# Substitutions in a nanobody against a nucleoside deaminase

The target is a nucleoside deaminase from Halobacteriales.

Target sequence: MDDEPFIREAIDLAREAADNGNTPFGSLLVVDGEVVQRSRNTTVTESDITAHPELKLARWAARELDTEEREACTMYTSTEPCEMCATAIHYAGLGRVVFSVSTTALSERHGTPPGYTCRELIEAKGGSTAVEGPILEAEGLAVHDDSS

Starting nanobody, numbered sequentially: DVQLVESGGGLVQAGGSLRLSCAASGFTFSSSNMYWGRQAPGKGREWVSGIYPLLDKIAYASSVKGRFTISRDNAKNTLYLQMNNLKPEDTALYYCVKHKPGLDLGGYYTTDDFYWGQGTQVTVSS

Predicted starting complex, target first:
């Protein structure tokens, strides 16, 4: 299965979030090769510090998919999930998460210390979610250069 | 009240060494992520190194890896940075750094999400 088209779609969703006045983060869920849900950051427009696309999708998956479907689900996301979202992904039992921009790369761009990575948090929790990335990181980073 | 007081900076020739210290108070030091940051003349702030107690993680920026060593002494509430093989590009004001609680609506960290000390100057002459 080719991950790159789905990562590019997540990056497009990130650009849409920025165009709407939010920060440039976008994500989608895939089951059996089909996109089943899409999401964008809405933290600014909704005045909700938790309105990350990964969190919204993990909640959606927990409500709408059964356990086997969640285990077969892949999240594609424009940026490596933060600590909050990584925990939500773990609770939802998503089988796989694939990201474009790493936590390390984003932190270096902003001049800030990095937080814990999604990979190390899932591992520390004993979770089985596969964490893969970076994929197309230069393309993913470009939306932060244009952050308008 | 969080207080971070750096010391140990100075003038050193290229290839030399310095050891920075940060006296910390106003929070539980042993359970806190602690960092060193720096700001070179005419540049923005950048992260240098971090020590993360939860997973026993230590991390370095690529520009200092192998030359700098972060450590801490929990009994003294003190963070250290041993800097070896110093280069002129290491010239900067060095800060002890701690994460503030909370996150603003941007959804990722900026420099305003951290406490930064007053800094200690490191000058590396060629």
């Amino acid at each position: 299965m080719d991950d790159e088209p789905f990562i590019r779609e997540a990056i497009d969703l990130a650009r849409e979030a920025a165009d709407n006045g939010n920060t440039p983060f976008g994500s989608l869920l895939v089951v059996d090769g089909e996109v089943v849900q899409r999401s964008r950051n809405t933290t600014v427009t909704e005045s909700d510090i938790t309105a990350h696309p990964e969190l919204k999708l993990a909640r959606w998956a927990a409500r709408e998919l059964d356990t086997e479907e969640r285990e077969a689900c892949t999240m594609y996301t424009s940026t490596e999930p933060c600590e909050m979202c990584a925990t939500a992904i773990h609770y939802a039992g998503l089988g796989r998460v694939v990201f474009s921009v790493s936590t390390t790369a984003l932190s270096e761009r902003h001049g800030t210390p990095p937080g814990y990575t999604c990979r190390e948090l899932i591992e520390a929790k004993g979770g089985s979610t596969a964490v893969e990335g970076p994929i197309l990181e230069a393309e993913g980073l470009a939306v932060h250069d244009d952050s308008s | 009240d969080v207080q971070l007081v750096e010391s140990g900076g100075g003038l050193v020739q290229a290839g030399g060494s310095l050891r920075l210290s940060c006296a910390a108070s106003g929070f539980t030091f042993s359970s806190s992520n602690m960092y060193w940051g720096r700001q070179a003349p005419g540049k923005g702030r950048e992260w240098v190194s971090g020590i993360y107690p939860l997973l026993d993680k230590i991390a370095y920026a690529s520009s200092v890896k192998g030359r700098f060593t972060i450590s801490r002494d929990n009994a003294k509430n003190t963070l250290y940075l041993q800097m070896n093989n110093l280069k002129p590009e290491d010239t900067a004001l060095y800060y002890c750094v701690k994460h503030k609680p909370g996150l603003d609506l941007g959804g990722y960290y900026t420099t305003d999400d951290f406490y930064w000390g007053q800094g200690t100057q490191v000058t590396v002459s060629s």

Every structure and effect reported here is computed rather than measured.

## N33P and D104S

Does predicted binding drop with N33P and D104S? No, it holds about steady against the parent, the best design so far. Binder position 33 gives up a faint contact with target Tyr116, and Ser104 gains one with target Ile49. The parent stays.

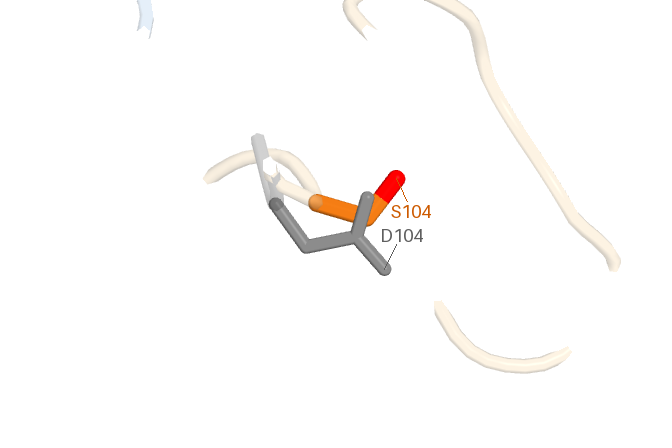
D104S, with no target residue close enough to draw; close-ups show old side chains gray, new ones orange and target residues blue. The close-ups each come from a single predicted structure, whose polar contacts are dashed; the text follows the consensus of the predictions, so the two can differ.

## L103F and G106D

Do L103F and G106D damage the modelled interface? No, binding likely holds, and the parent stays. Phe103 loses a light touch on target Ile49. Asp106 only grazes target Thr23, to which glycine made a backbone hydrogen bond.

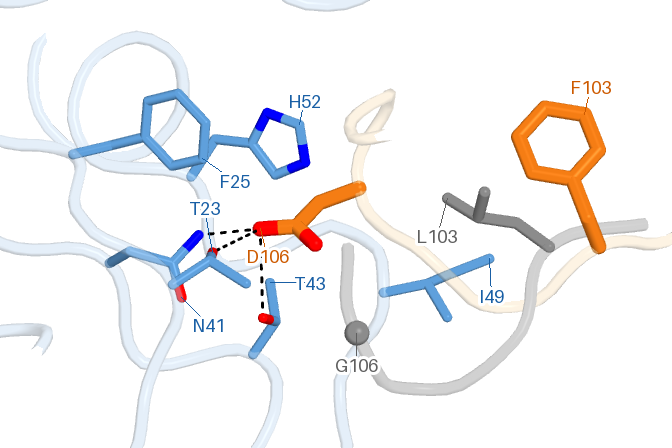
G106D and L103F near target Thr23, Thr43 and Ile49, with the old binder overlaid on the new pose.

## L105V and T110W

What verdict do L105V and T110W earn? Neutral: predicted binding is flat, and the parent stays. The pose shifts, and Val105 trades target Thr43 and Ile49 for His52. Trp110 rests against target Thr112 and Pro113, while binder Tyr108 leaves target Phe25. Gains and losses may cancel.

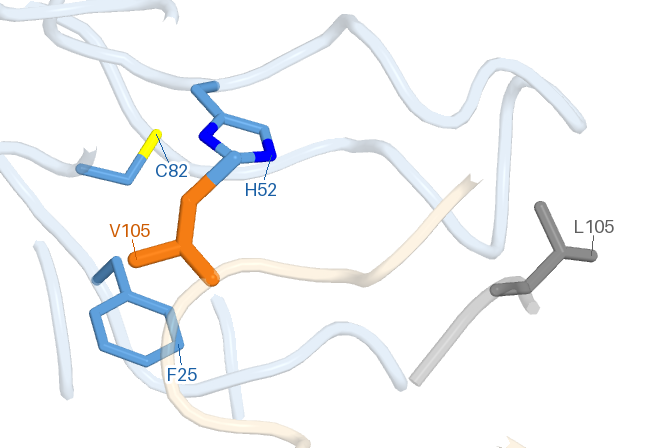
L105V near target Phe25, His52 and Cys82, with the old binder overlaid on the new pose.

## L105N and G106S

Do L105N and G106S weaken predicted binding? No, it looks unaffected, so the parent remains. Both positions keep their backbone hydrogen bonds, to target Thr43 and Thr23 respectively, and such bonds need no particular side chain. Asn105 leans on target Val44 instead of Ile49.

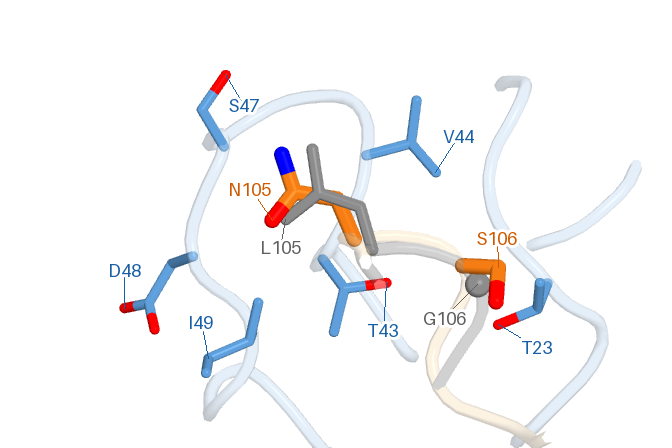
L105N and G106S near target Thr23, Thr43, Val44 and Ile49.

## Y35V, L55P, G106H and Y108K

What is expected of Y35V, L55P, G106H and Y108K? Probably diminished binding, so the parent stays. In a shifted pose, Lys108 loses the tyrosine's contacts with target Thr23, Phe25 and His110, perhaps for want of a flat ring. Pro55 leaves target Glu120, and His106 lacks the Thr23 hydrogen bond. Val35 still meets target Pro113. No single cause is isolated.

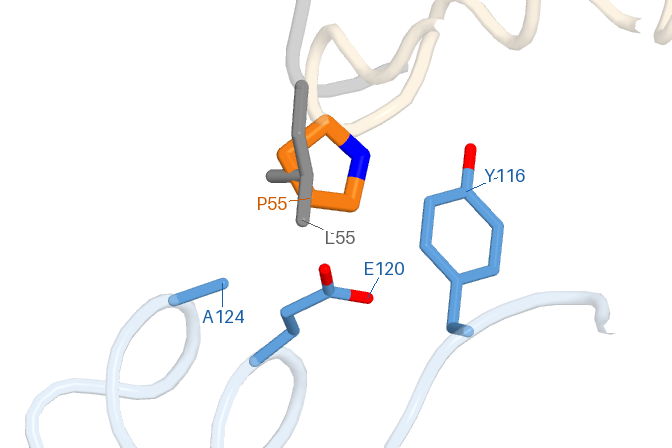
L55P near target Tyr116, Glu120 and Ala124.

## L105N and F114Y

Do L105N and F114Y improve predicted affinity? No, it is steady, and the parent remains. Tyr114 preserves the aromatic contact with target Thr112 and Pro113. This time Asn105 loses both target Thr43 and Ile49, suggesting that this parent depends little on them.

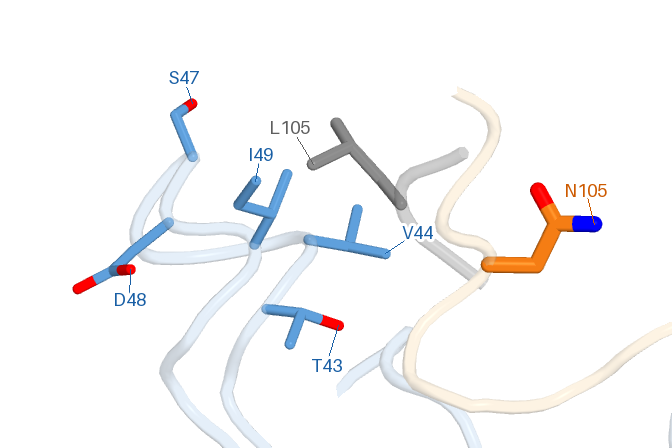
L105N near target Thr43, Val44 and Ile49.

## Y52R and L105F

Does predicted binding drop with Y52R and L105F? Yes, and the parent stays. Arg52 still hydrogen-bonds to the backbone of target Pro114 and touches Tyr116, but offers it no aromatic ring. Phe105 reaches target Met84 and loses the Thr43 bond. Either substitution could be responsible.

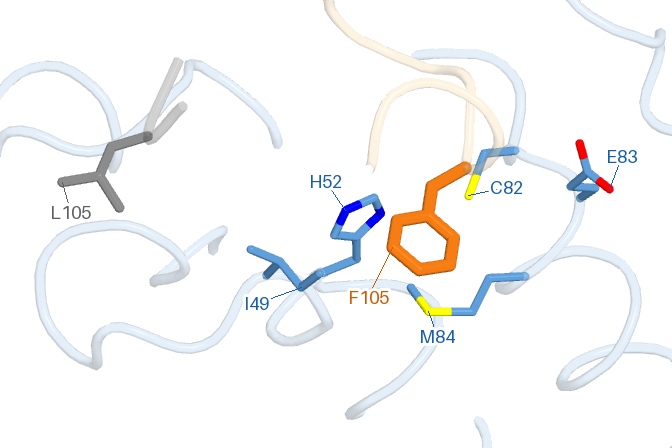
L105F near target Ile49, His52 and Met84, with the old binder overlaid on the new pose.

## Y35P and F114W

Do Y35P and F114W damage the interface? Yes, binding likely suffers, and neither is kept. Both residues still touch target Pro113, but Trp114 loses Thr112. Proline removes a ring that could stack on Pro113 and may also strain the nanobody's strand.

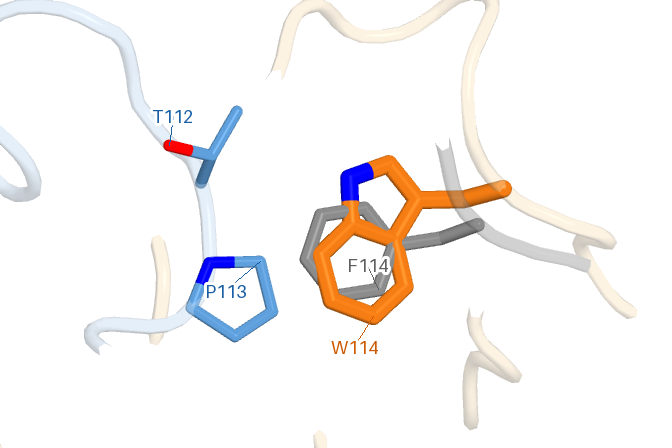
F114W near target Thr112 and Pro113.

## P53V and G106D

What verdict do P53V and G106D earn? Favourable: predicted binding goes up, and this design becomes the parent. Val53, like proline, only brushes target Tyr116, and Asp106 keeps the backbone bond to target Thr23. Binder Tyr108 gains a hydrogen bond to target His144, while binder Leu55 leaves Tyr116. G106D brought no gain alongside L103F, so valine may help by relaxing CDR2, though this is unproven.

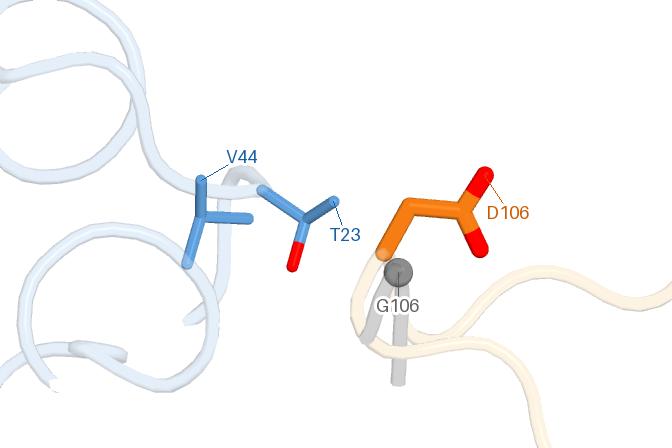
G106D near target Thr23 and Val44.

## L103I, D104N, D106L and T111V

Do L103I, D104N, D106L and T111V weaken predicted binding? No, they strengthen it, and all four pass into the new parent. Ile103 settles against target Ile49, previously only grazed. Binder Leu106 adds packing on target Thr23 to its backbone bond, and binder Leu105 now also presses on target Thr43, although the His144 bond disappears. Asn104 and Val111 make only faint contacts. Closer nonpolar packing and two fewer negative charges beside an acidic target may both help.

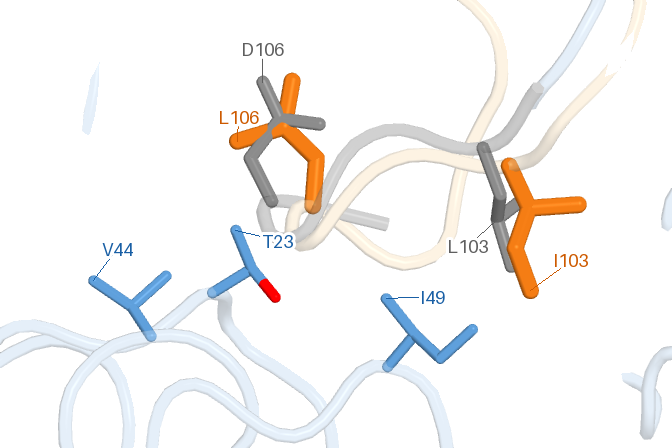
D106L and L103I near target Thr23, Val44 and Ile49.

## Y35F and L55V

What is expected of Y35F and L55V? Probably unchanged binding, so the parent stays. Phe35 still covers target Pro113, suggesting that the hydroxyl is dispensable. Val55 keeps target Glu120 and exchanges Ala124 for Tyr116.

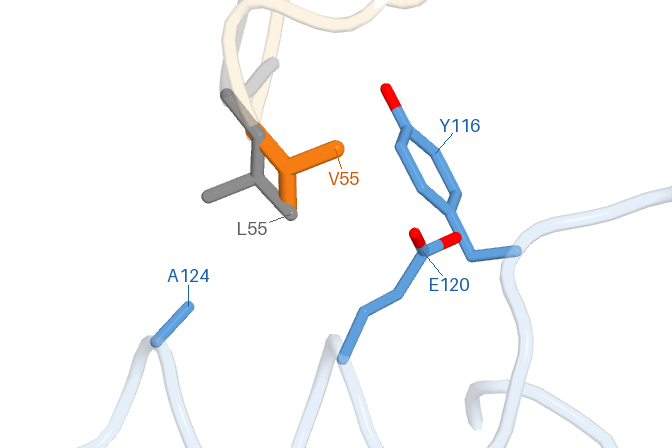
L55V near target Tyr116, Glu120 and Ala124.

## N33Q, N104V, L105S and L106V

Do N33Q, N104V, L105S and L106V improve predicted affinity? No, it drops, and the parent remains. Ser105 loses leucine's contacts with target Thr43, Ser47, Asp48 and Ile49, Val106 loses the Thr23 bond, and Val104 makes no lasting contact. A new hydrogen bond from Gln33 to target Tyr116 apparently cannot offset the loosened CDR3.

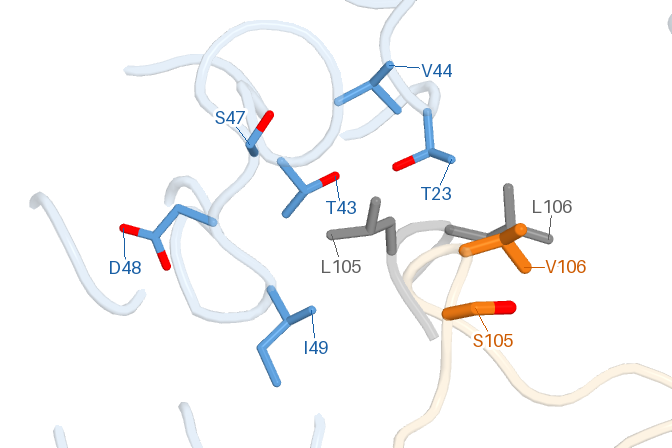
L105S and L106V near target Thr23, Thr43, Ser47, Asp48 and Ile49.

## I103V, L105M, Y108E and T110N

Does predicted binding drop with I103V, L105M, Y108E and T110N? Yes, and the parent stays. Glu108 keeps target Phe25 and His110 but loses target Thr23 and Leu106, and its charge may suit this partly nonpolar patch poorly. Met105 keeps the Thr43 bond but covers less of the target. Val103 and Asn110 preserve their predecessors' contacts.

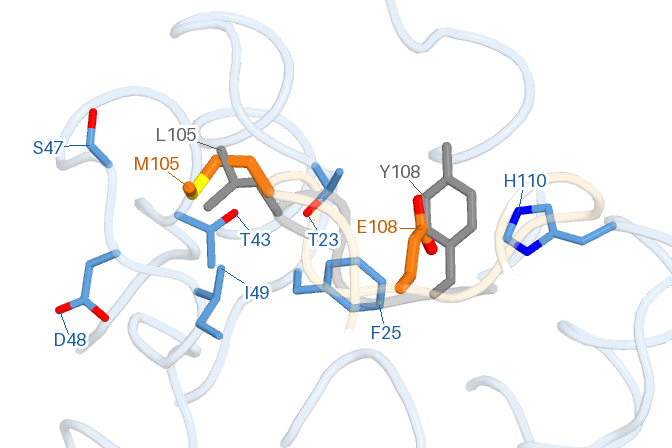
L105M and Y108E near target Thr23, Phe25, Thr43, Ile49 and His110.

## Y52E, V97A, I103F and Y108T

Do Y52E, V97A, I103F and Y108T damage the interface? Yes, predicted binding suffers heavily, and none is kept. Glu52 loses the bond to target Pro114, Phe103 leaves target Ile49, and Thr108 no longer reaches target Thr23. Ala97 gives up a faint touch on target Pro113. Losses at several sites probably add up, despite new bonds to the target backbone at Gly111 and Gly115.

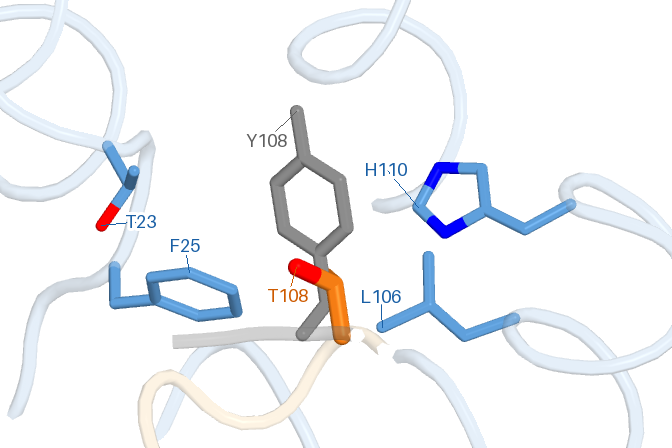
Y108T near target Thr23, Phe25, Leu106 and His110.

## Y109Q and V111I

What verdict do Y109Q and V111I earn? Neutral: predicted binding is flat, and the parent stays. Before and after, both positions merely skim the target around His110 and Thr112, which may explain their tolerance.

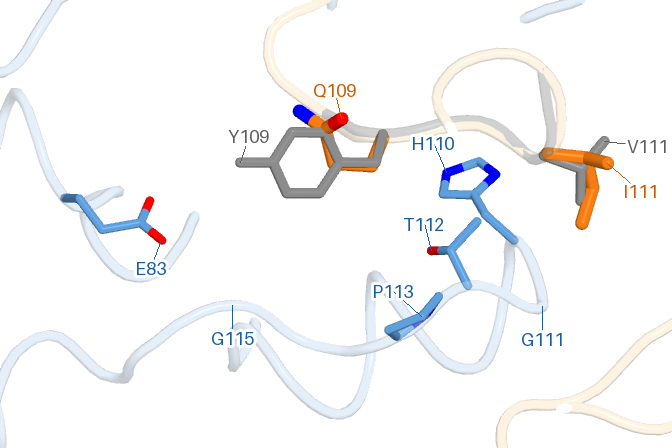
Y109Q and V111I near target His110, Gly111 and Thr112.

## N33I, Y52K, L55R and L105Y

Do N33I, Y52K, L55R and L105Y weaken predicted binding? Yes, sharply, so the parent remains. Lys52 loses the bond to target Pro114, Arg55 leaves target Glu120 and Ala124, and Ile33 makes no lasting contact. The unchanged binder Leu54 also releases target Tyr116. Tyr105 retains most of leucine's contacts, which points to the loss of CDR2's grip.

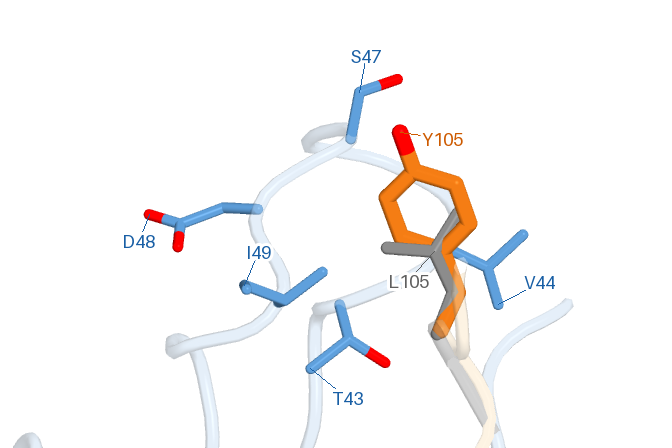
L105Y near target Thr43, Ser47, Asp48 and Ile49.

## Y35F and Y52S

What is expected of Y35F and Y52S? Probably diminished binding, and the parent stays. Phe35 keeps target Pro113 and was tolerated earlier, so Y52S is the likelier cause. Serine still touches target Tyr116 but loses the Pro114 bond. Since arginine kept that bond in a design that also fell, the ring probably matters too.

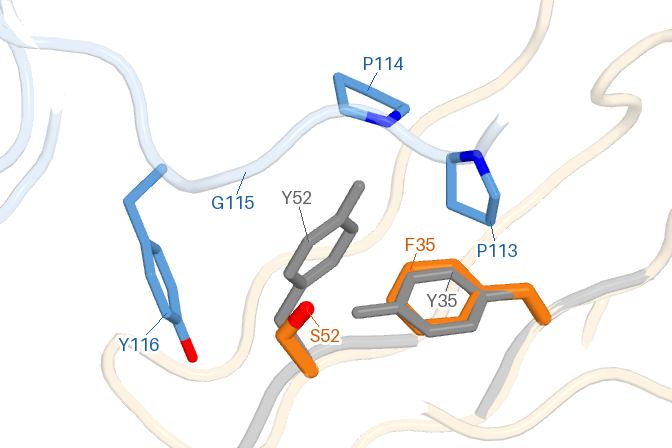
Y52S and Y35F near target Pro113, Pro114, Gly115 and Tyr116.

## What this target wants from a binder

The best design carries P53V, L103I, D104N, G106L and T111V. Its interface is confidently modelled, and its predicted binding is far better than the starting nanobody's.

Final sequence: DVQLVESGGGLVQAGGSLRLSCAASGFTFSSSNMYWGRQAPGKGREWVSGIYVLLDKIAYASSVKGRFTISRDNAKNTLYLQMNNLKPEDTALYYCVKHKPGINLLGYYTVDDFYWGQGTQVTVSS

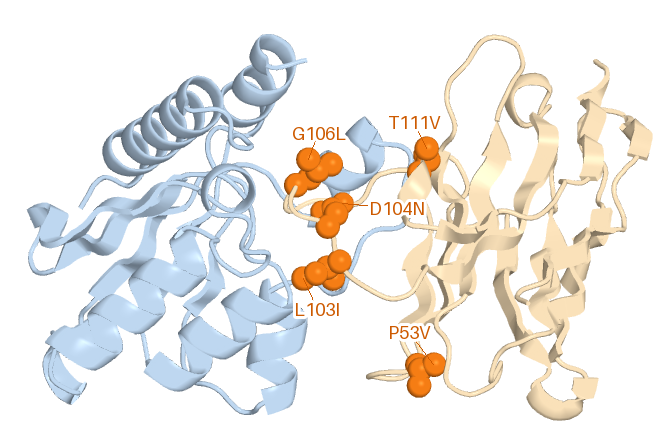
The final complex, with the target pale blue, the binder pale orange and side chains that differ from the start as orange spheres.

The predictions favor aromatic rings around the target's Thr112–Tyr116 loop: tyrosine or phenylalanine at binder positions 35 and 114, the unchanged Trp47, and especially Tyr52, which pairs packing with a hydrogen bond. Nearby, binder Leu54 holds target Tyr116, leucine or valine suits position 55, and binder Lys57 forms a salt bridge with target Glu120.

In CDR3, they favor aliphatic residues: binder Ile103 on target Ile49, Leu105 across target Thr43 and Ser47–Ile49, and Leu106 on target Thr23, with the latter two keeping their backbone bonds. Binder Tyr108 spans target Thr23, Phe25, Leu106 and His110.

They disfavor replacing Tyr52 or Tyr108, shrinking binder residues 105 and 106 together once they are well packed, and combining Pro35 with Trp114. Every design replacing either of those tyrosines fared worse, although each also carried other substitutions.